# Mutating a minibinder against a bacterial HotDog protein

The target is a bacterial protein containing a HotDog ACOT-type domain. The binding site spans a helix, neighbouring strands and the loops beside them.

Target sequence: MEYGTQRMVMYPHLNAAGILFGGVTLSWIVEDAIIFATNMLETNKIAAVKMSEVSFQSAANIGDILLSGVELVRTGTTSITVKCELRNKTTDKVLVQVDEIIIVALDFNKQPTKHKFAK

Starting design, a 70-residue minibinder: GLNPFEQFLKRVTERILGKEVPDEVVMEFAEFIDEVAMKAINGELPKDKPYDMKDLAKEFLKKRAEERNN

Predicted complex (target, then binder):
Amino acid sequence: MEYGTQRMVMYPHLNAAGILFGGVTLSWIVEDAIIFATNMLETNKIAAVKMSEVSFQSAANIGDILLSGVELVRTGTTSITVKCELRNKTTDKVLVQVDEIIIVALDFNKQPTKHKFAK
Amino acid sequence: GLNPFEQFLKRVTERILGKEVPDEVVMEFAEFIDEVAMKAINGELPKDKPYDMKDLAKEFLKKRAEERNN
Repeated sequence: MEYGTQRMVMYPHLNAAGILFGGVTLSWIVEDAIIFATNMLETNKIAAVKMSEVSFQSAANIGDILLSGVELVRTGTTSITVKCELRNKTTDKVLVQVDEIIIVALDFNKQPTKHKFAK
Repeated sequence: GLNPFEQFLKRVTERILGKEVPDEVVMEFAEFIDEVAMKAINGELPKDKPYDMKDLAKEFLKKRAEERNN
């Protein structure tokens, strides 16, 4: 797992219960997966098409420092699959783990296309 | 505009319904996901049971349809 992106939990990120909004956590995971795929495939014409094995494990509070990790799992003809997690550095706990995000490379008609590492 | 996660939510819901979905509905789905996450963290749902986002989308759309038809 490659960890690089860090974020601080701020007031706009909190839900009504005063803890980090679940949608914000998944937003950051997808953003980081997309960044990984963009850099690897050398194109931003890509889209996330599947997200599975999503596990909500712990909460985060204002001021917590989060560390995002991404790992390449497999490479297809038009797609790559990554595994992601969002880890709380402050509490040393995993917030959310997503074992499968499938990202597809797209042509100018927004149809799946072979990417640089196609097998 | 929608961020990449919200764009993903839009694609999933549109695929299930077979038609375009307003961004407002996508934001409602994000709220539903927060409710699921909160329940999982608080021990009200099985903590180690992973989710497929397609299944969550189906559950959200079913619940939404029931509320709008009442």

Every structure and binding outcome here is computed rather than measured. Each trial mutates the binder and is compared with the reference, the best design so far, which is initially the starting design.

## Trial 1: phenylalanine 5 to histidine, arginine 15 to phenylalanine, alanine 30 to valine

What do these mutations in the first two helices do?

Prediction: The variant is predicted to bind far more weakly. Binder Phe5 lies against target Leu26, Ser27, Val30 and Met51, whereas histidine only grazes His13, Val24 and Trp28. The binder shifts, and its new Phe15 takes over the target strand from Phe8. Losing a hydrophobic anchor may contribute, though no mutation is isolated.

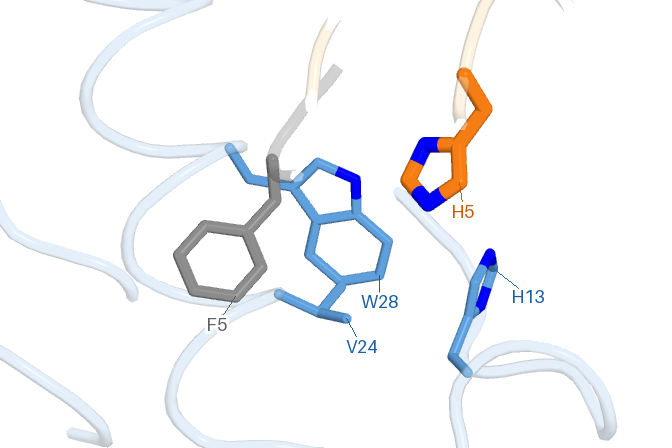
Phenylalanine 5 to histidine near target His13, Val24 and Trp28, with the old binder laid onto the new pose (old side chain gray, new orange, target blue). In every panel, a dashed line is a polar contact in that particular model; the discussion ignores those that don't recur across predictions.

## Trial 2: arginine 11 to lysine

How does exchanging positive side chains in helix 1 affect binding?

Prediction: Modelled binding is about the same. Arginine hydrogen-bonds to the backbone of target Ala48, while lysine just brushes Ala47. That bond appears dispensable.

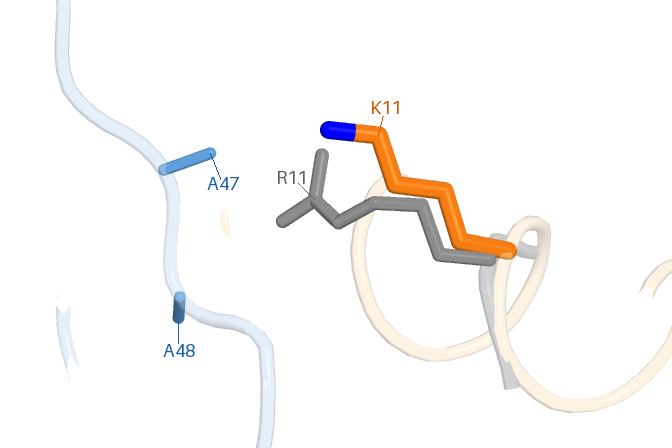
Arginine 11 to lysine, beside target Ala47 and Ala48.

## Trial 3: phenylalanine 8 to asparagine, isoleucine 33 to leucine, aspartate 34 to serine

What follows from changing helices 1 and 2 together?

Prediction: This design is predicted to bind much more weakly. In the reference, binder Phe8 covers target Ala48 through Met51, Ile33 skims Leu26 and Phe56, and Asp34 hydrogen-bonds to Asn15 and the Gly22 backbone. The variant cannot be placed reliably, so its contacts offer no explanation.

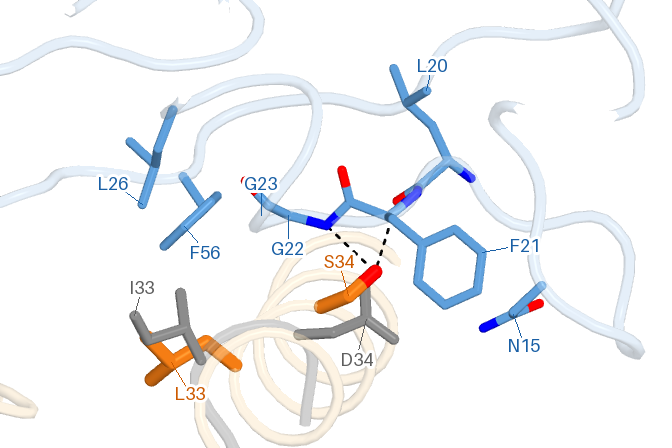
Aspartate 34 to serine and isoleucine 33 to leucine, with target Asn15, Phe21, Gly22, Leu26 and Phe56.

## Trial 4: phenylalanine 8 to glutamine, alanine 30 to leucine, proline 50 to aspartate

How do two helix mutations combine with an acidic loop residue?

Prediction: Little change in binding is expected. Binder Gln8 covers less of the strand but hydrogen-bonds to the backbone of target Val49, perhaps compensating. Leu30 grazes target Gly23. Asp50 sits near the like charges of target Glu53 and Asp99 without an evident net cost.

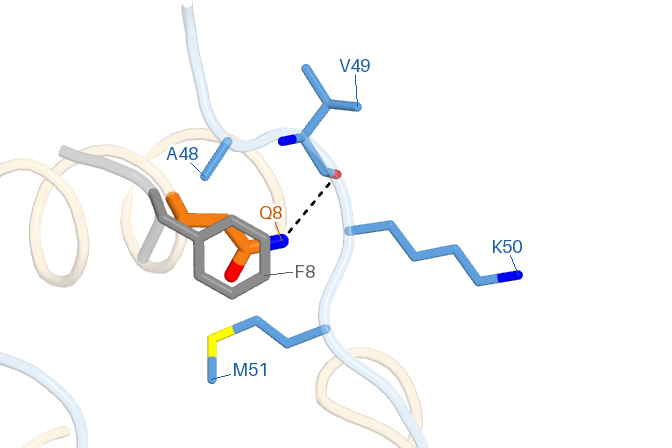
Phenylalanine 8 to glutamine, along target Ala48 through Met51.

## Trial 5: phenylalanine 8 to proline, glutamate 31 to tyrosine, lysine 49 to arginine

What happens when helix 1, helix 2 and the following loop all change?

Prediction: Computed binding is far weaker. Binder Pro8 leaves the strand and scarcely reaches target Ser27. The pose moves, taking Phe5 off target Leu26, Ser27 and Val30. Tyr31 meets target Phe21, while Arg49 finds no lasting partner. Proline lacks a backbone NH and may disturb helix 1, but it is not tested alone.

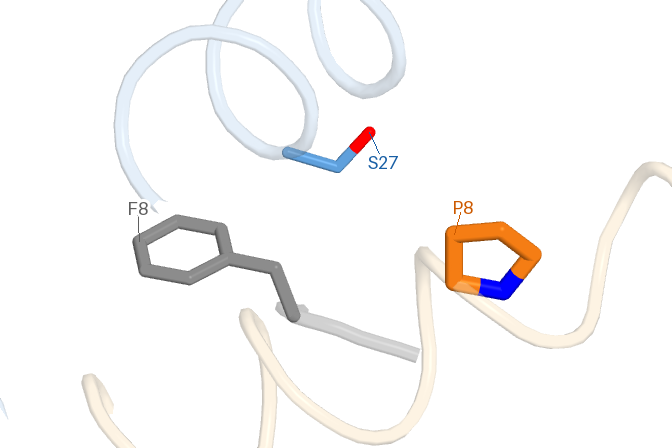
Phenylalanine 8 to proline near target Ser27, with the old binder laid onto the new pose.

## Trial 6: lysine 47 to asparagine, proline 50 to leucine

How does the loop before helix 3 respond?

Prediction: Predicted affinity hardly moves. Binder position 47 stays clear of the target. Leu50 keeps proline's contact with target Glu53 but loses Val54, which binder Tyr51 now touches. The loop seems not to need proline's rigidity.

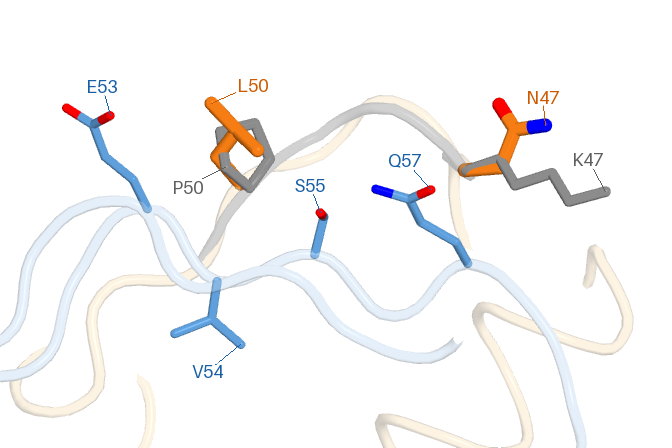
Proline 50 to leucine and lysine 47 to asparagine, near target Glu53, Val54, Ser55 and Gln57.

## Trial 7: arginine 11 to alanine

What does trimming this helix 1 side chain do?

Prediction: The variant is predicted to bind about as tightly as the reference. Alanine loses the hydrogen bond to target Ala48, while binder Met53 gains contact with target Leu26. As with lysine, the bond seems to matter little.

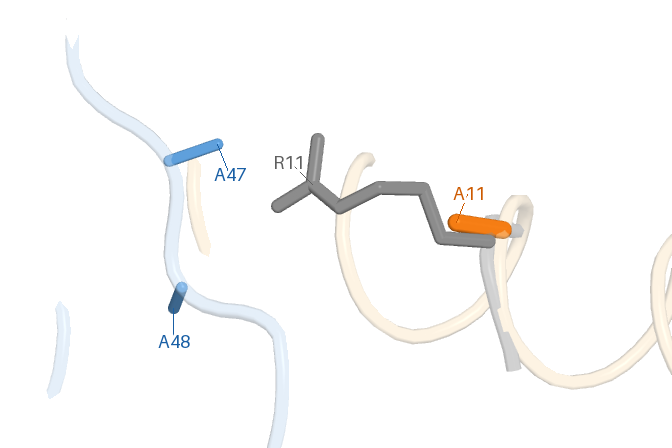
Arginine 11 to alanine, beside target Ala47 and Ala48.

## Trial 8: proline 22 to serine, tyrosine 51 to phenylalanine

What comes of mutating two separate loops?

Prediction: The pair is predicted to bind more tightly and becomes the reference. Binder position 22 has no persistent target contact either way. Phe51 keeps the backbone hydrogen bonds to target Glu53 and Val54, and its ring now meets Val54 as well as Phe56. A ring without a hydroxyl may suit this hydrophobic patch, although Ser22 could contribute indirectly.

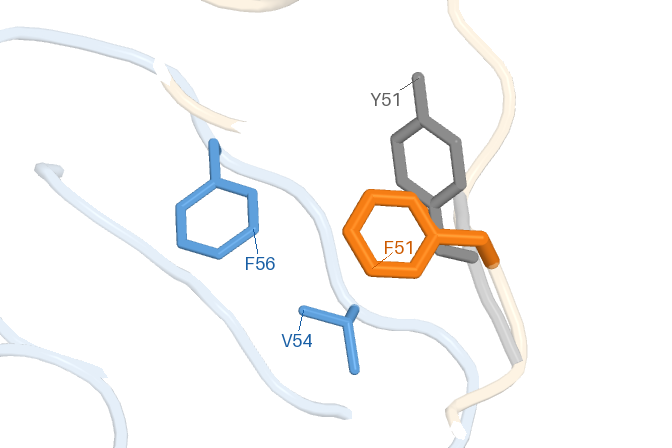
Tyrosine 51 to phenylalanine, with target Val54 and Phe56.

## Trial 9: proline 50 to lysine

How does a positive charge fare in this loop?

Prediction: Lysine is predicted to tighten binding, and this design becomes the reference. Like proline, it rests against target Glu53, but it adds a salt bridge to Asp99. Its long, positive side chain plausibly suits this acidic patch, though aspartate's tolerance in trial 4 suggests charge is no strict requirement.

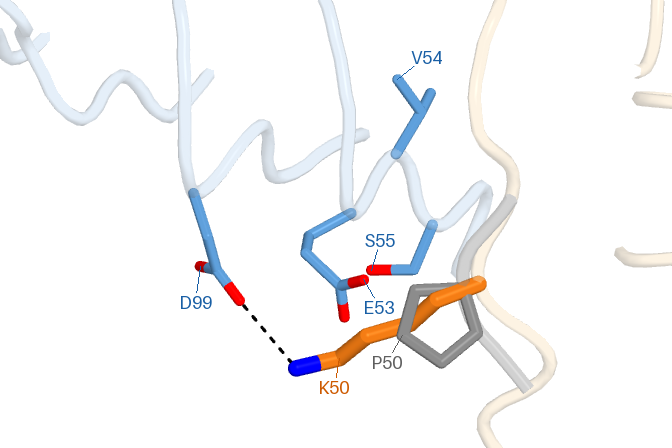
Proline 50 to lysine, with target Glu53, Val54, Ser55 and Asp99.

## Trial 10: arginine 11 to leucine, aspartate 34 to methionine

What if two charged helix residues become hydrophobic?

Prediction: Weaker binding is predicted. Binder Leu11 trades the Ala48 hydrogen bond for contact with target Val49. Met34 touches target Gly22 but cannot reproduce aspartate's hydrogen bonds. Since position 11 tolerates lysine and alanine, position 34 is the likelier cause.

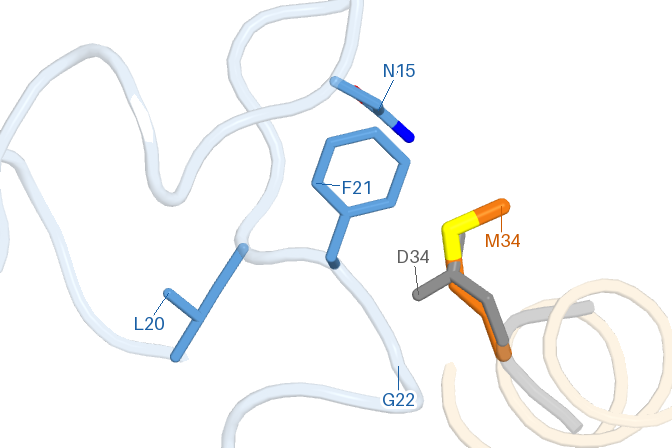
Aspartate 34 to methionine, with target Asn15, Leu20, Phe21 and Gly22.

## Trial 11: proline 4 to alanine, alanine 30 to leucine, alanine 37 to methionine

What do these nonpolar exchanges in helices 1 and 2 do?

Prediction: The design is predicted to bind more tightly, so all three mutations enter the reference. Binder Ala37 reaches only target Phe56, whereas methionine also meets Ile19, Phe21 and Gly22. Ala4 and Leu30 make only glancing contacts. Fuller hydrophobic packing may help, but the credit belongs to the combination.

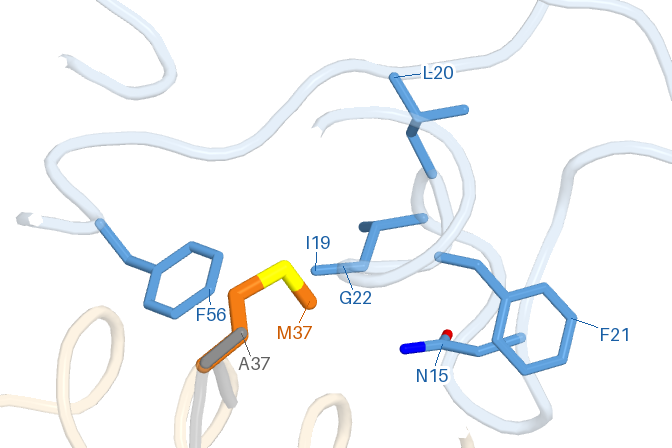
Alanine 37 to methionine, among target Ile19, Phe21, Gly22 and Phe56.

## Trial 12: isoleucine 33 to serine, isoleucine 41 to asparagine

How does helix 2 fare with two more polar residues?

Prediction: Predicted binding falls sharply. Binder Ser33 loses isoleucine's light contacts, and Asn41 only skims target Ile19 and Ser58, where isoleucine rests on Ser58 and Ala59. Binder Asp34 also loses target Asn15, and Met37 loses Ile19. The isoleucines may help seat the whole helix.

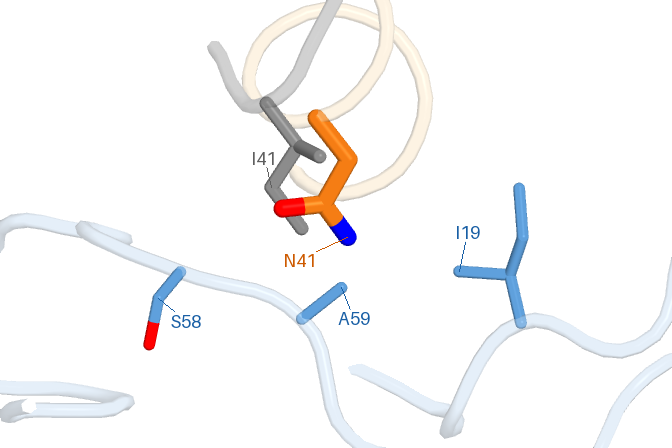
Isoleucine 41 to asparagine, near target Ile19, Ser58 and Ala59.

## Trial 13: asparagine 3 to tyrosine, lysine 49 to alanine, methionine 53 to tyrosine

What results from two loop mutations and one in helix 3?

Prediction: The variant is predicted to bind more weakly. Binder Tyr3 loses asparagine's hydrogen bond to target Ser27. Tyr53 keeps the backbone bond to target Met51 but loses Val54, perhaps fitting less well than flexible methionine. Position 49 remains peripheral. The individual effects cannot be separated.

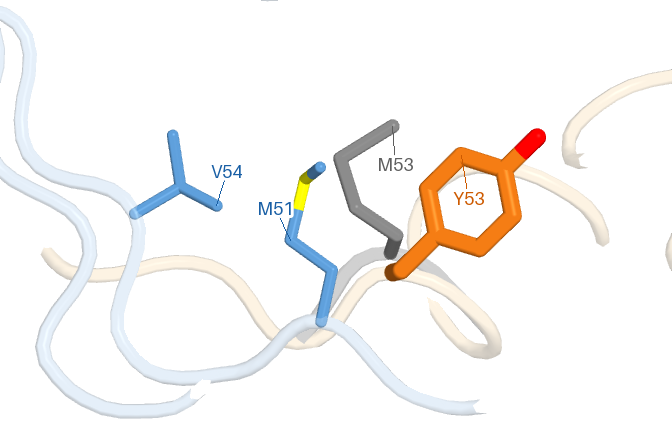
Methionine 53 to tyrosine, with target Met51 and Val54.

## Trial 14: phenylalanine 8 to leucine, phenylalanine 51 to tyrosine

What does replacing these helix and loop rings do?

Prediction: Computed binding stays level. Binder Leu8 covers target Ala48 through Met51 just as phenylalanine does. Tyr51 keeps the backbone bonds and meets target Val54 and Phe56, which weakens the case that removing its hydroxyl explains trial 8.

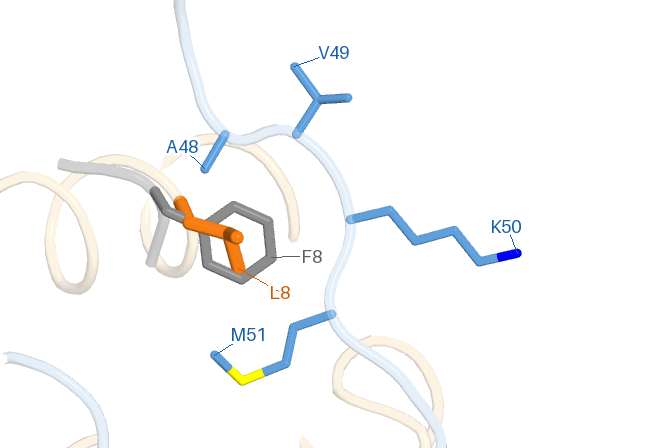
Phenylalanine 8 to leucine, along target Ala48 through Met51.

## Trial 15: methionine 37 to alanine, lysine 50 to threonine

What happens when these helix 2 and loop side chains are shortened?

Prediction: No clear change in binding is predicted. Binder Ala37 retains only target Phe56, which Ala40 now also touches, and Thr50 loses the salt bridge to target Asp99. The contacts do not explain why these losses cost so little, but neither long side chain appears essential.

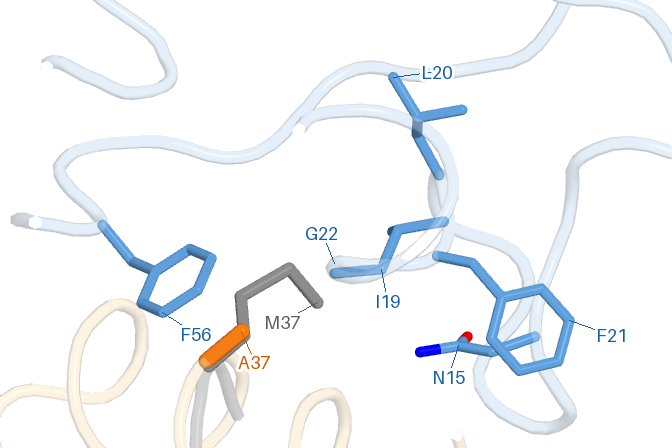
Methionine 37 to alanine, among target Ile19, Phe21, Gly22 and Phe56.

## Trial 16: asparagine 3 to aspartate

How does a negative charge near the N-terminus affect binding?

Prediction: Expected affinity is essentially unchanged. Both side chains hydrogen-bond to target Ser27, whose hydroxyl can partner either an amide or a carboxylate.

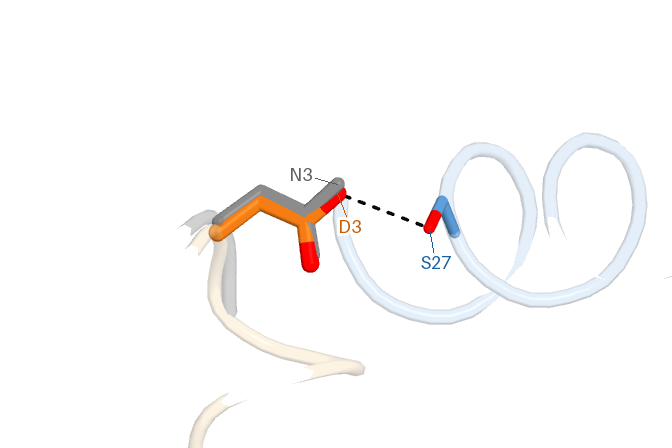
Asparagine 3 to aspartate, beside target Ser27.

## Trial 17: aspartate 34 to tyrosine

What does an aromatic ring do at this helix 2 position?

Prediction: Tyrosine is predicted to weaken binding. It still hydrogen-bonds to target Asn15 but loses the Gly22 backbone bond and the Phe21 contact. It reaches target Ile19, while binder Met37 loses that residue and Met38 loses target Ala17. A compact carboxylate probably suits this spot, consistent with the variants carrying serine and methionine.

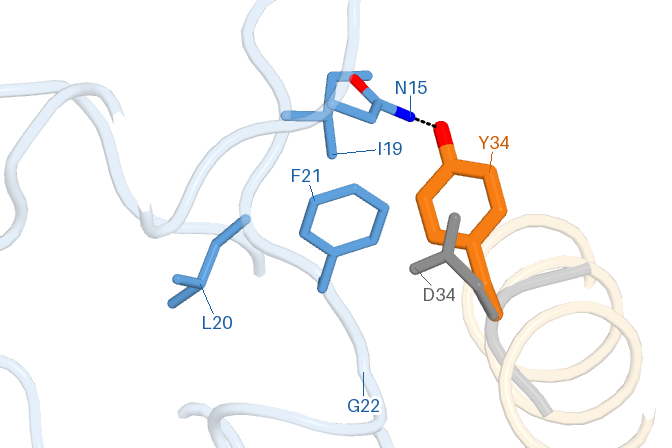
Aspartate 34 to tyrosine, with target Asn15, Ile19, Phe21 and Gly22.

## The final design

The best design comes from trial 11 and carries Ala4, Ser22, Leu30, Met37, Lys50 and Phe51. It is predicted to bind far more tightly than the start, with a confidently modelled interface.

Final sequence: GLNAFEQFLKRVTERILGKEVSDEVVMEFLEFIDEVMMKAINGELPKDKKFDMKDLAKEFLKKRAEERNN

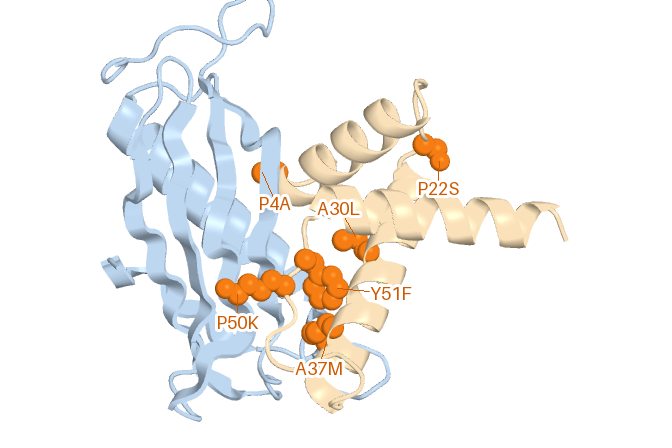
The final complex, with the target pale blue, the binder pale orange and side chains that differ from the start as orange spheres.

## What this target wants

The predictions favor hydrophobic contacts around a precise polar anchor. In helix 1, binder Phe5 lies against the target helix and Met51, while position 8 covers the strand with phenylalanine or leucine, with glutamine tolerated in one combination. In helix 2, Asp34 bonds to target Asn15 and Gly22, flanked by nonpolar Ile33, Met37, Met38 and Ile41.

Binder positions 51 and 53 pair their backbones with the target strand, with either phenylalanine or tyrosine at 51 and methionine at 53. Lysine at 50, facing target Asp99, is favored but replaceable. Position 3 accepts asparagine or aspartate, and position 11 is permissive.

The predictions most directly discourage replacing Asp34 with a bulky residue. On the evidence of combined mutations, they also disfavor histidine at 5, proline or asparagine at 8, polar residues at 33 and 41, and tyrosines at 3 and 53.